The target was a Trm112 family protein from Actinomycetes, with the sequence: MAGAPAGSGEPWREEWVRSLLRCPVDHAELRDVALADEVAGLACTDAGHRVAYPVIDGVPVLLVDDAVPLG

The starting binder was an antibody Fv, with the sequence: VH: QVQLVQSGAEVKKPGSSVKVSCKASGYIFRFYSINWVRQAPGQGLEWMGRVLAIHGSTDYAEKFKKRVTITADKSTSTAYMELSSLRSEDTAVYYCARSDQKTYSLPYWGQGTLVTVSS VL: EIVLTQSPDFQSVTPKEKVTITCSANSAVEYIYWYQQKPDQSPKLWVHGNTKLASGVPSRFSGSGSGTDFTLTINSLEAEDAATYYCHHVTRSSGTFGGGTKVEIK

This is the structural model for those sequences.
């Protein structure tokens, strides 16, 4: 796409990286979601823990204080 | 809609410091960086540095690295640029601008803040 | 560090004529962004990633180039196009602007 860095800056999308990423609270697997303004997110798959973590500058921010509530 | 509103014009003496604010609205502040770009009268645009709001990490242009401090306050959605040891050549309009998260280009700009440094 | 050199510094051009602005990098870069700035206004993002016009930019503008050499073209100058144009290279942690090209109506 013109005007955007190519996907070379998205190591977090590689399958082996994704297999290592877990919710920092409950260690559940994470699934892709879209957050506001086209920001990528990784949502906790635990039904009782309704949060997602943003991906900022190509890096998943897997920190409790940075979690975005899912309604 | 994204909006960046900067503090008002300032007149400063050489040797002092100035701190310009940039209040952001219309987006999730912590997800983006705020850049500072200045423009001396009749001159071009000059990138000074940026702060990534989520963690407060900064990158500065080498020219300004020893005199500039850029910060972000997530609780007020406000970024600040402080330039110390002011000289007459620091007279300029100072802009804040929000980067695009994927390209880092600058689609949203504040209205600019004139800082005049005179004895 | 990347240095961007714009040429010319200044053009005074008859209406309806073609305007060509160049931006040369001291080493290869993947993307250049163009901004338009009118007097007493903030810059506006005008062309994304070498070639893609920002929303609302008239089709008389085009961007081209790759490697070290990039061009912004106005194929038929209109009065409202009088402005200063800047090229910009940016990464996650750095940015640099060209020196600007001022375009005036003759």
């Amino acid at each position: 796409m013109a005007g955007a860095p190519a996907g070379s800056g998205e190591p977090w999308r590689e399958e082996w990286v994704r297999s290592l990423l877990r919710c920092p609270v409950d260690h559940a697997e994470l699934r892709d979601v879209a957050l506001a303004d086209e920001v990528a997110g990784l949502a906790c798959t635990d039904a009782g823990h309704r949060v997602a973590y943003p991906v900022i500058d190509g890096v998943p921010v897997l920190l409790v204080d940075d979690a975005v509530p899912l309604g | 809609q994204v909006q960046l509103v900067q503090s008002g014009a300032e007149v400063k003496k050489p040797g002092s410091s100035v701190k310009v604010s940039c209040k952001a609205s219309g987006y999730i502040f912590r997800f983006y960086s705020i850049n500072w770009v200045r423009q001396a009268p009749g001159q071009g645009l000059e990138w000074m540095g940026r702060v990534l709001a989520i963690h407060g990490s900064t990158d500065y242009a080498e020219k300004f690295k020893k005199r500039v401090t850029i910060t972000a306050d997530k609780s007020t959605s406000t970024a600040y640029m402080e330039l110390s040891s002011l000289r007459s050549e620091d007279t300029a309009v100072y802009y804040c601008a929000r980067s695009d998260q994927k390209t880092y280009s600058l689609p949203y700009w504040g209205q600019g803040t004139l800082v005049t440094v005179s004895s | 560090e990347i240095v961007l050199t714009q040429s010319p510094d200044f053009q005074s051009v008859t209406p309806k004529e073609k305007v060509t602005i160049t931006c040369s990098a001291n080493s290869a870069v993947e993307y250049i962004y163009w901004y338009q700035q009118k007097p007493d206004q903030s810059p506006k993002l005008w062309v994304h990633g070498n070639t893609k016009l920002a929303s609302g930019v008239p089709s008389r503008f085009s961007g081209s180039g790759s490697g070290t050499d990039f061009t912004l073209t106005i194929n038929s100058l209109e009065a409202e196009d009088a402005a200063t144009y800047y090229c910009h290279h940016v990464t996650r942690s750095s940015g640099t602007f060209g020196g600007g090209t001022k375009v005036e109506i003759k």

Residues were numbered sequentially along each chain, not by an antibody convention. All structures and effects on binding were computed, and none was measured experimentally.

The site combined hydrophobic and acidic surfaces. Heavy F31, in CDR-H1, lay against target L35, V39, P54, I56 and V68, while heavy L52 and I54, in CDR-H2, also met target I56. Two acidic target loops took polar contacts: D37 from heavy Y32, and D57 from heavy R50 and light R92. Light Y31 rested on the target's N-terminal segment. Each mutant was made from, and compared with, the best design so far, termed the baseline.

Modeling suggested that the first mutant, heavy Y27A with light R92F, loosened binding. Heavy Y27, in CDR-H1, had only grazed target D37, whereas light R92, in CDR-L3, had packed against target D57 and hydrogen-bonded to its backbone. The mutant could not be placed reliably on the target. Losing a cation beside an aspartate was a plausible cause, but the two substitutions were not tested separately.

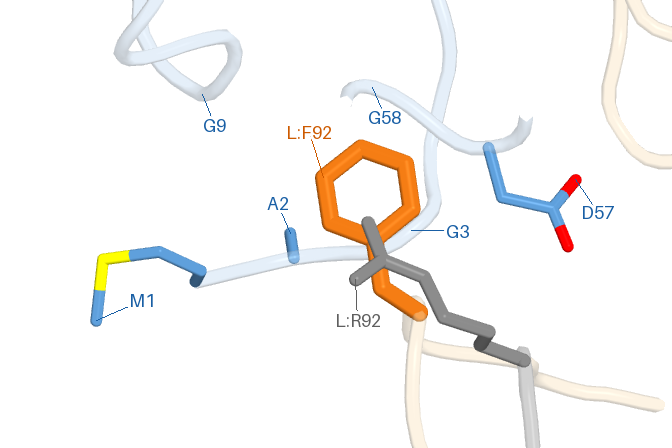
Light R92F near target D57 and G58, with the old side chain gray, the new one orange and target residues blue. These views use one predicted model apiece and draw its polar contacts as dashes; a bond that most other predictions lack is treated as absent in the text.

Heavy D100S, in CDR-H3, was flagged as probably tighter than the baseline. The aspartate had made no stable target contact, while the serine hydrogen-bonded to target E38. Heavy Q101 gained a backbone hydrogen bond to the same glutamate, heavy R98 formed a salt bridge with target D37, and heavy F31 reached target A36. Removing a negative charge probably let the loop settle against these acidic residues. This mutant became the baseline.

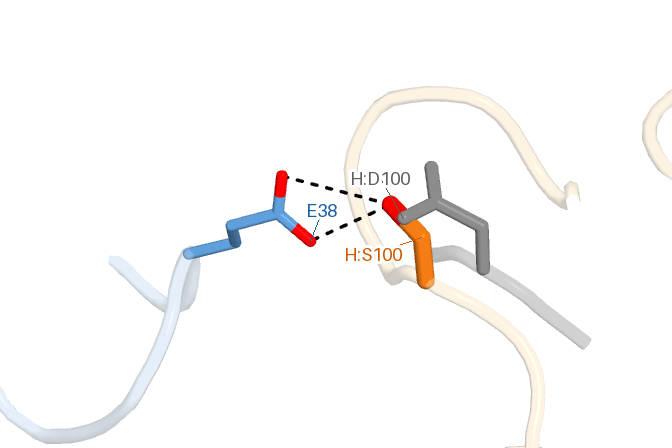
Heavy D100S and target E38.

The mutant combining heavy F31E and heavy L52G was predicted to bind far less strongly. Both original side chains had packed on target I56, with F31 covering much of the surrounding hydrophobic patch, and no dependable pose emerged without them. A carboxylate is costly to bury and glycine has no side chain to pack, so either substitution could have contributed.

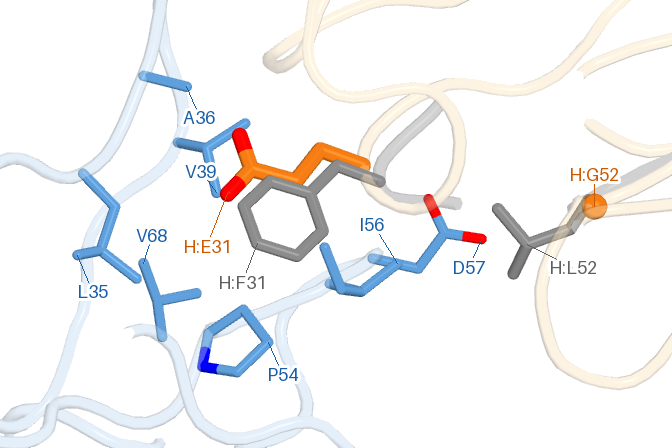
Heavy F31E and L52G, laid onto the earlier design's pose, with target L35, V39, P54, I56 and V68.

Predicted binding was impaired under heavy L52F. The phenylalanine packed on target D57 instead of I56, and the salt bridge from heavy R98 to target D37 disappeared. New contacts from heavy Q101 and light E30 and Y31 did not compensate. The rigid ring may have been too bulky to fit without disturbing its surroundings.

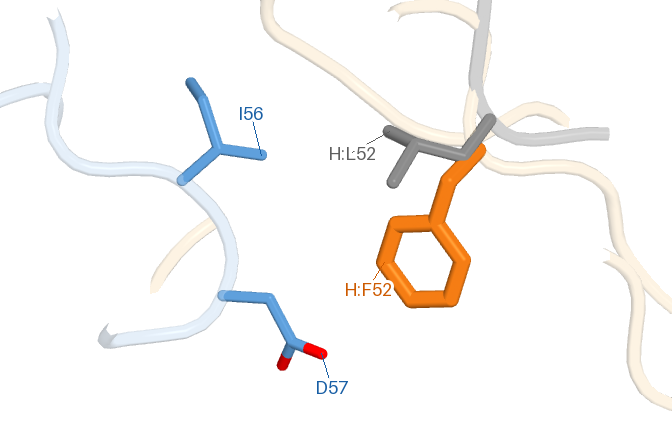
Heavy L52F beside target I56 and D57.

Heavy L52V was computed to be about as effective a binder as the baseline. The shorter valine only brushed target I56 and D57, and heavy Y104 lost a hydrogen bond to target D57. Neither that bond nor close packing by the leucine therefore appeared essential. The baseline kept L52.

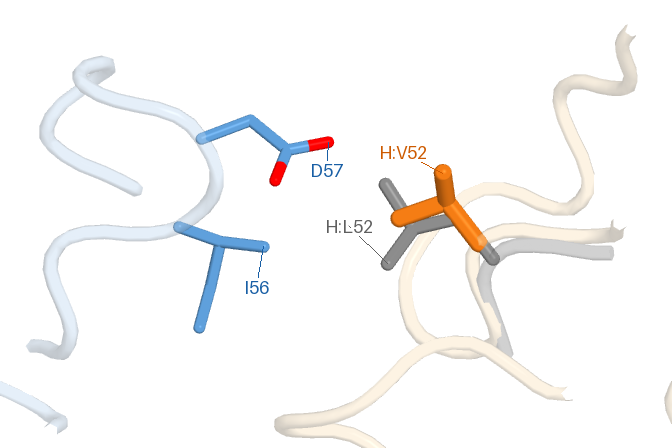
Heavy L52V beside target I56 and D57.

The modeled complex suggested that heavy I54K loosened binding. The isoleucine had packed on target I56, V61 and D66. The lysine kept V61 and formed a salt bridge with D66 but gave up I56, and heavy F31 lost target L35 and A36. Although several contacts appeared elsewhere, an ion pair seemed a poor exchange for branched nonpolar packing here.

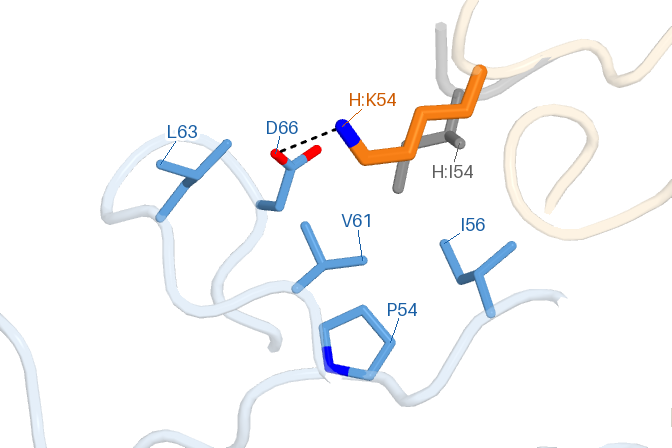
Heavy I54K with target I56, V61 and D66.

Heavy Y104M, in CDR-H3, was probably a looser binder than the baseline. The tyrosine had hydrogen-bonded to target D57, whereas methionine held no lasting contact, and a new backbone bond from heavy K102 to target E38 did not offset the change. Because heavy L52V had lost the same D57 bond without evident cost, the aromatic ring may have mattered in addition to its hydroxyl.

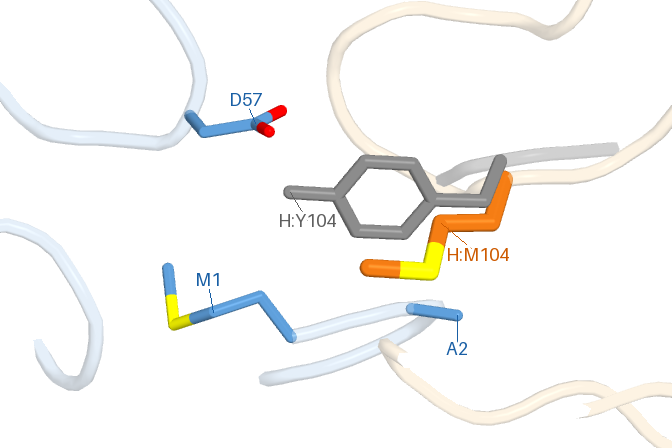
Heavy Y104M near target M1, A2 and D57.

The light E30T mutant was expected to bind about as strongly as the baseline. This CDR-L1 glutamate had lain at the rim, scarcely reaching target P5, and threonine made no consistent contact. Removing an acid apparently brought no benefit at so peripheral a position, and the substitution was not kept.

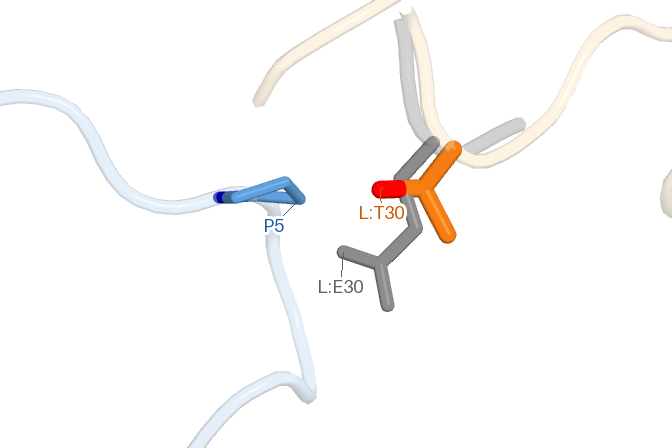
Light E30T and target P5.

With heavy Y32K and heavy Y108F together, predicted binding was impaired. K32 preserved the tyrosine's hydrogen bond to the target D37 backbone but packed on D37 instead of V39. F108, in CDR-H3, lost a marginal contact with target D37. The pose shifted, giving heavy Q101 a bond to the target V55 backbone but separating heavy F31 from target L35 and A36, and heavy S100 from target E38. Y32 may have helped seat the binder, although the loss could not be assigned to one substitution.

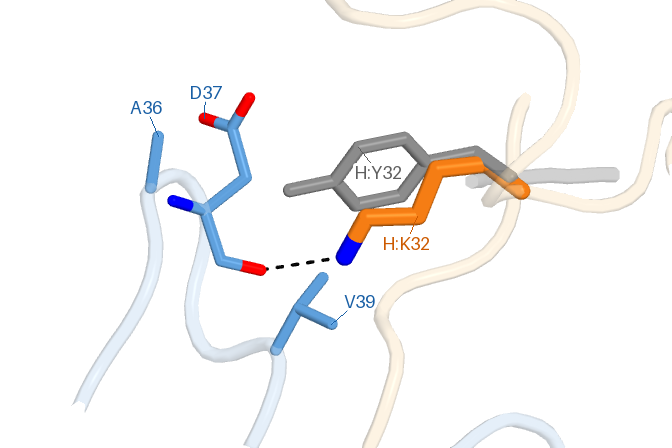
Heavy Y32K with target A36, D37 and V39.

Heavy L52M was modeled as an equally effective binder, or nearly so, and was not adopted. Like phenylalanine, methionine packed on target D57 instead of I56, and like valine it cost heavy Y104 its bond to target D57. Leaving I56 thus did not by itself explain the L52F result. The position seemed to accept small or flexible nonpolar side chains more readily than a ring.

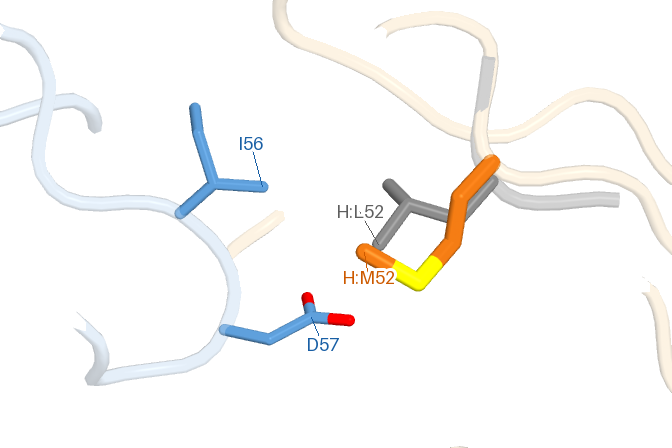
Heavy L52M beside target I56 and D57.

Modeling indicated that heavy H55F, in CDR-H2, greatly tightened binding. Histidine had made only glancing contact with target V61, whereas phenylalanine packed on target I56, V59 and V61. Light R92 also gained a salt bridge with target D57. A fully nonpolar ring probably suited this aliphatic cluster better than the polar imidazole, extending the surface buried by heavy I54. This mutant became the baseline.

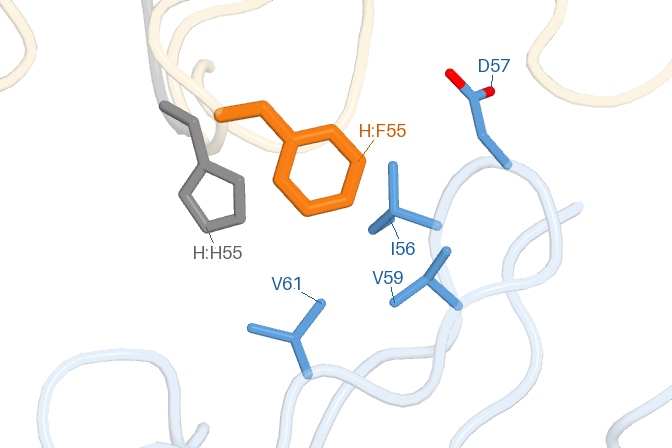
Heavy H55F with target I56, V59 and V61.

The pair heavy S99A and heavy Q101A, both in CDR-H3, was flagged as probably tighter than the baseline. Neither serine nor alanine at position 99 engaged the target steadily. A101 gave up the glutamine's packing on target V39 and hydrogen bond to target D57, but kept its packing and backbone bond with target E38, while light Y31 gained target G3. These contacts did not readily explain the improvement, and neither alanine was tested alone. Both were carried into the new baseline.

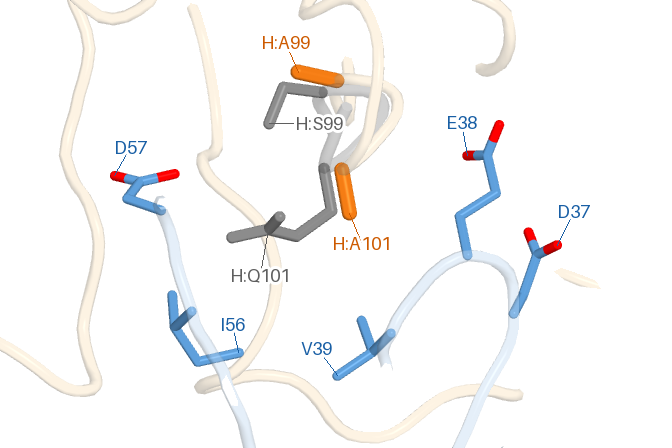
Heavy Q101A and S99A with target E38, V39 and D57.

The heavy F31S mutant was predicted to bind far less strongly. Phenylalanine had spanned target L35, A36, V39, P54, I56 and V68, while serine barely reached I56. The pose moved, breaking hydrogen bonds from heavy R30 to target D66 and from heavy A101 to target E38. New contacts, including a salt bridge from heavy R50 to target D57, did not rescue it. This single substitution, consistent with the earlier mutant containing F31E, pointed to F31 as a hydrophobic anchor.

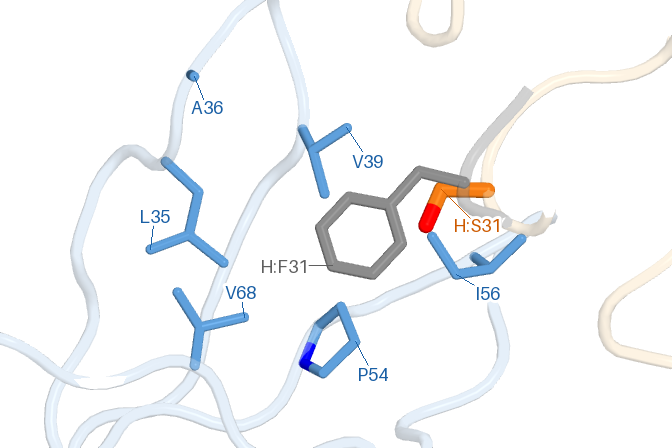
Heavy F31S with target L35, A36, V39, P54, I56 and V68.

Computed binding was essentially preserved under heavy R30K, in CDR-H1. Arginine had packed on target D66, bonded to its backbone and formed a salt bridge with it. Lysine kept the salt bridge and bonded to the target D65 backbone instead, while light Y31 lost target G3. Either cation seemed to serve at this acidic helix, and R30 was retained.

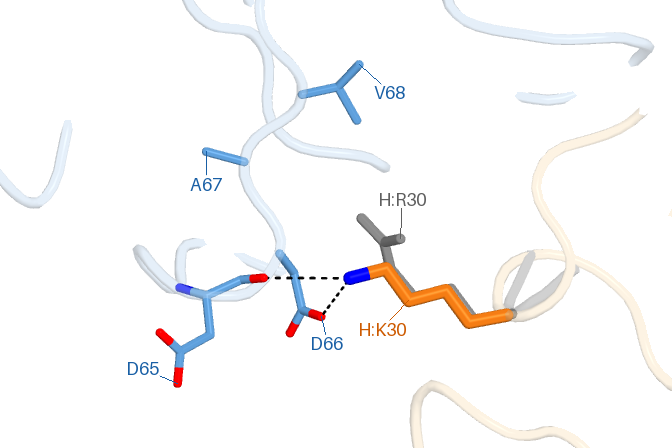
Heavy R30K with target D65 and D66.

Light G49Q, in CDR-L2, was modeled as about equivalent to the baseline. Glycine had just skimmed target A2, glutamine found no stable partner, and light Y31 again lost target G3. These peripheral contacts with the N-terminus appeared to contribute little, and the substitution was not kept.

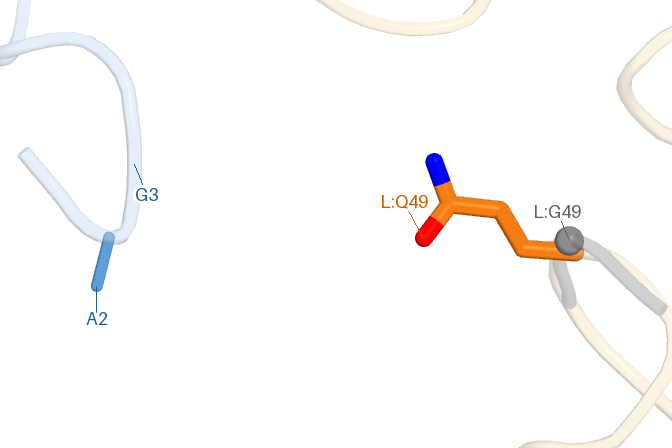
Light G49Q near target A2 and G3.

The best design carried heavy H55F, S99A, D100S and Q101A. It had a confidently modeled interface and was predicted to bind far more strongly than the starting Fv.

Its sequence was: VH: QVQLVQSGAEVKKPGSSVKVSCKASGYIFRFYSINWVRQAPGQGLEWMGRVLAIFGSTDYAEKFKKRVTITADKSTSTAYMELSSLRSEDTAVYYCARASAKTYSLPYWGQGTLVTVSS VL: EIVLTQSPDFQSVTPKEKVTITCSANSAVEYIYWYQQKPDQSPKLWVHGNTKLASGVPSRFSGSGSGTDFTLTINSLEAEDAATYYCHHVTRSSGTFGGGTKVEIK

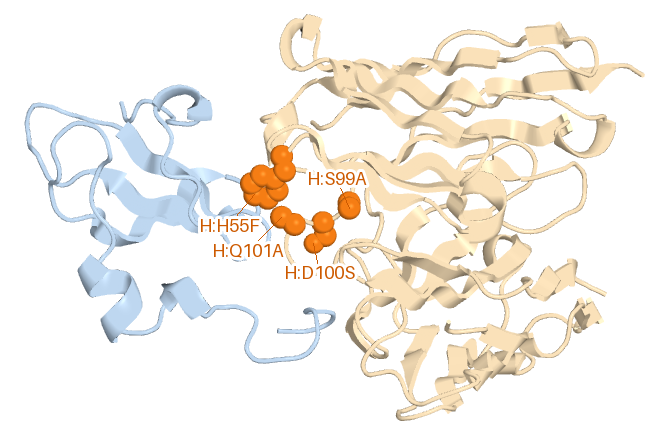
The final complex, with the target pale blue, the binder pale orange and side chains that differ from the start as orange spheres.

Overall, the predictions favored a hydrophobic core around target I56: phenylalanine at heavy 31 against the L35, V39 and P54 patch, phenylalanine at heavy 55 against V59 and V61, and isoleucine at heavy 54. Heavy 52 accepted leucine, valine or methionine. Around this core, they favored neutral or positive partners for the target's acids: a small hydrogen-bonding side chain at heavy 100 for E38, flanked by alanines, tyrosine at heavy 104 for D57, and either cation at heavy 30 for D66. The best design also kept heavy Y32 and R98 at target D37 and light R92 at target D57, although their individual contributions were not isolated. The predictions disfavored polar or charged side chains at heavy 31 and 54, a bulky ring at heavy 52, and an acid at heavy 100 facing target E38.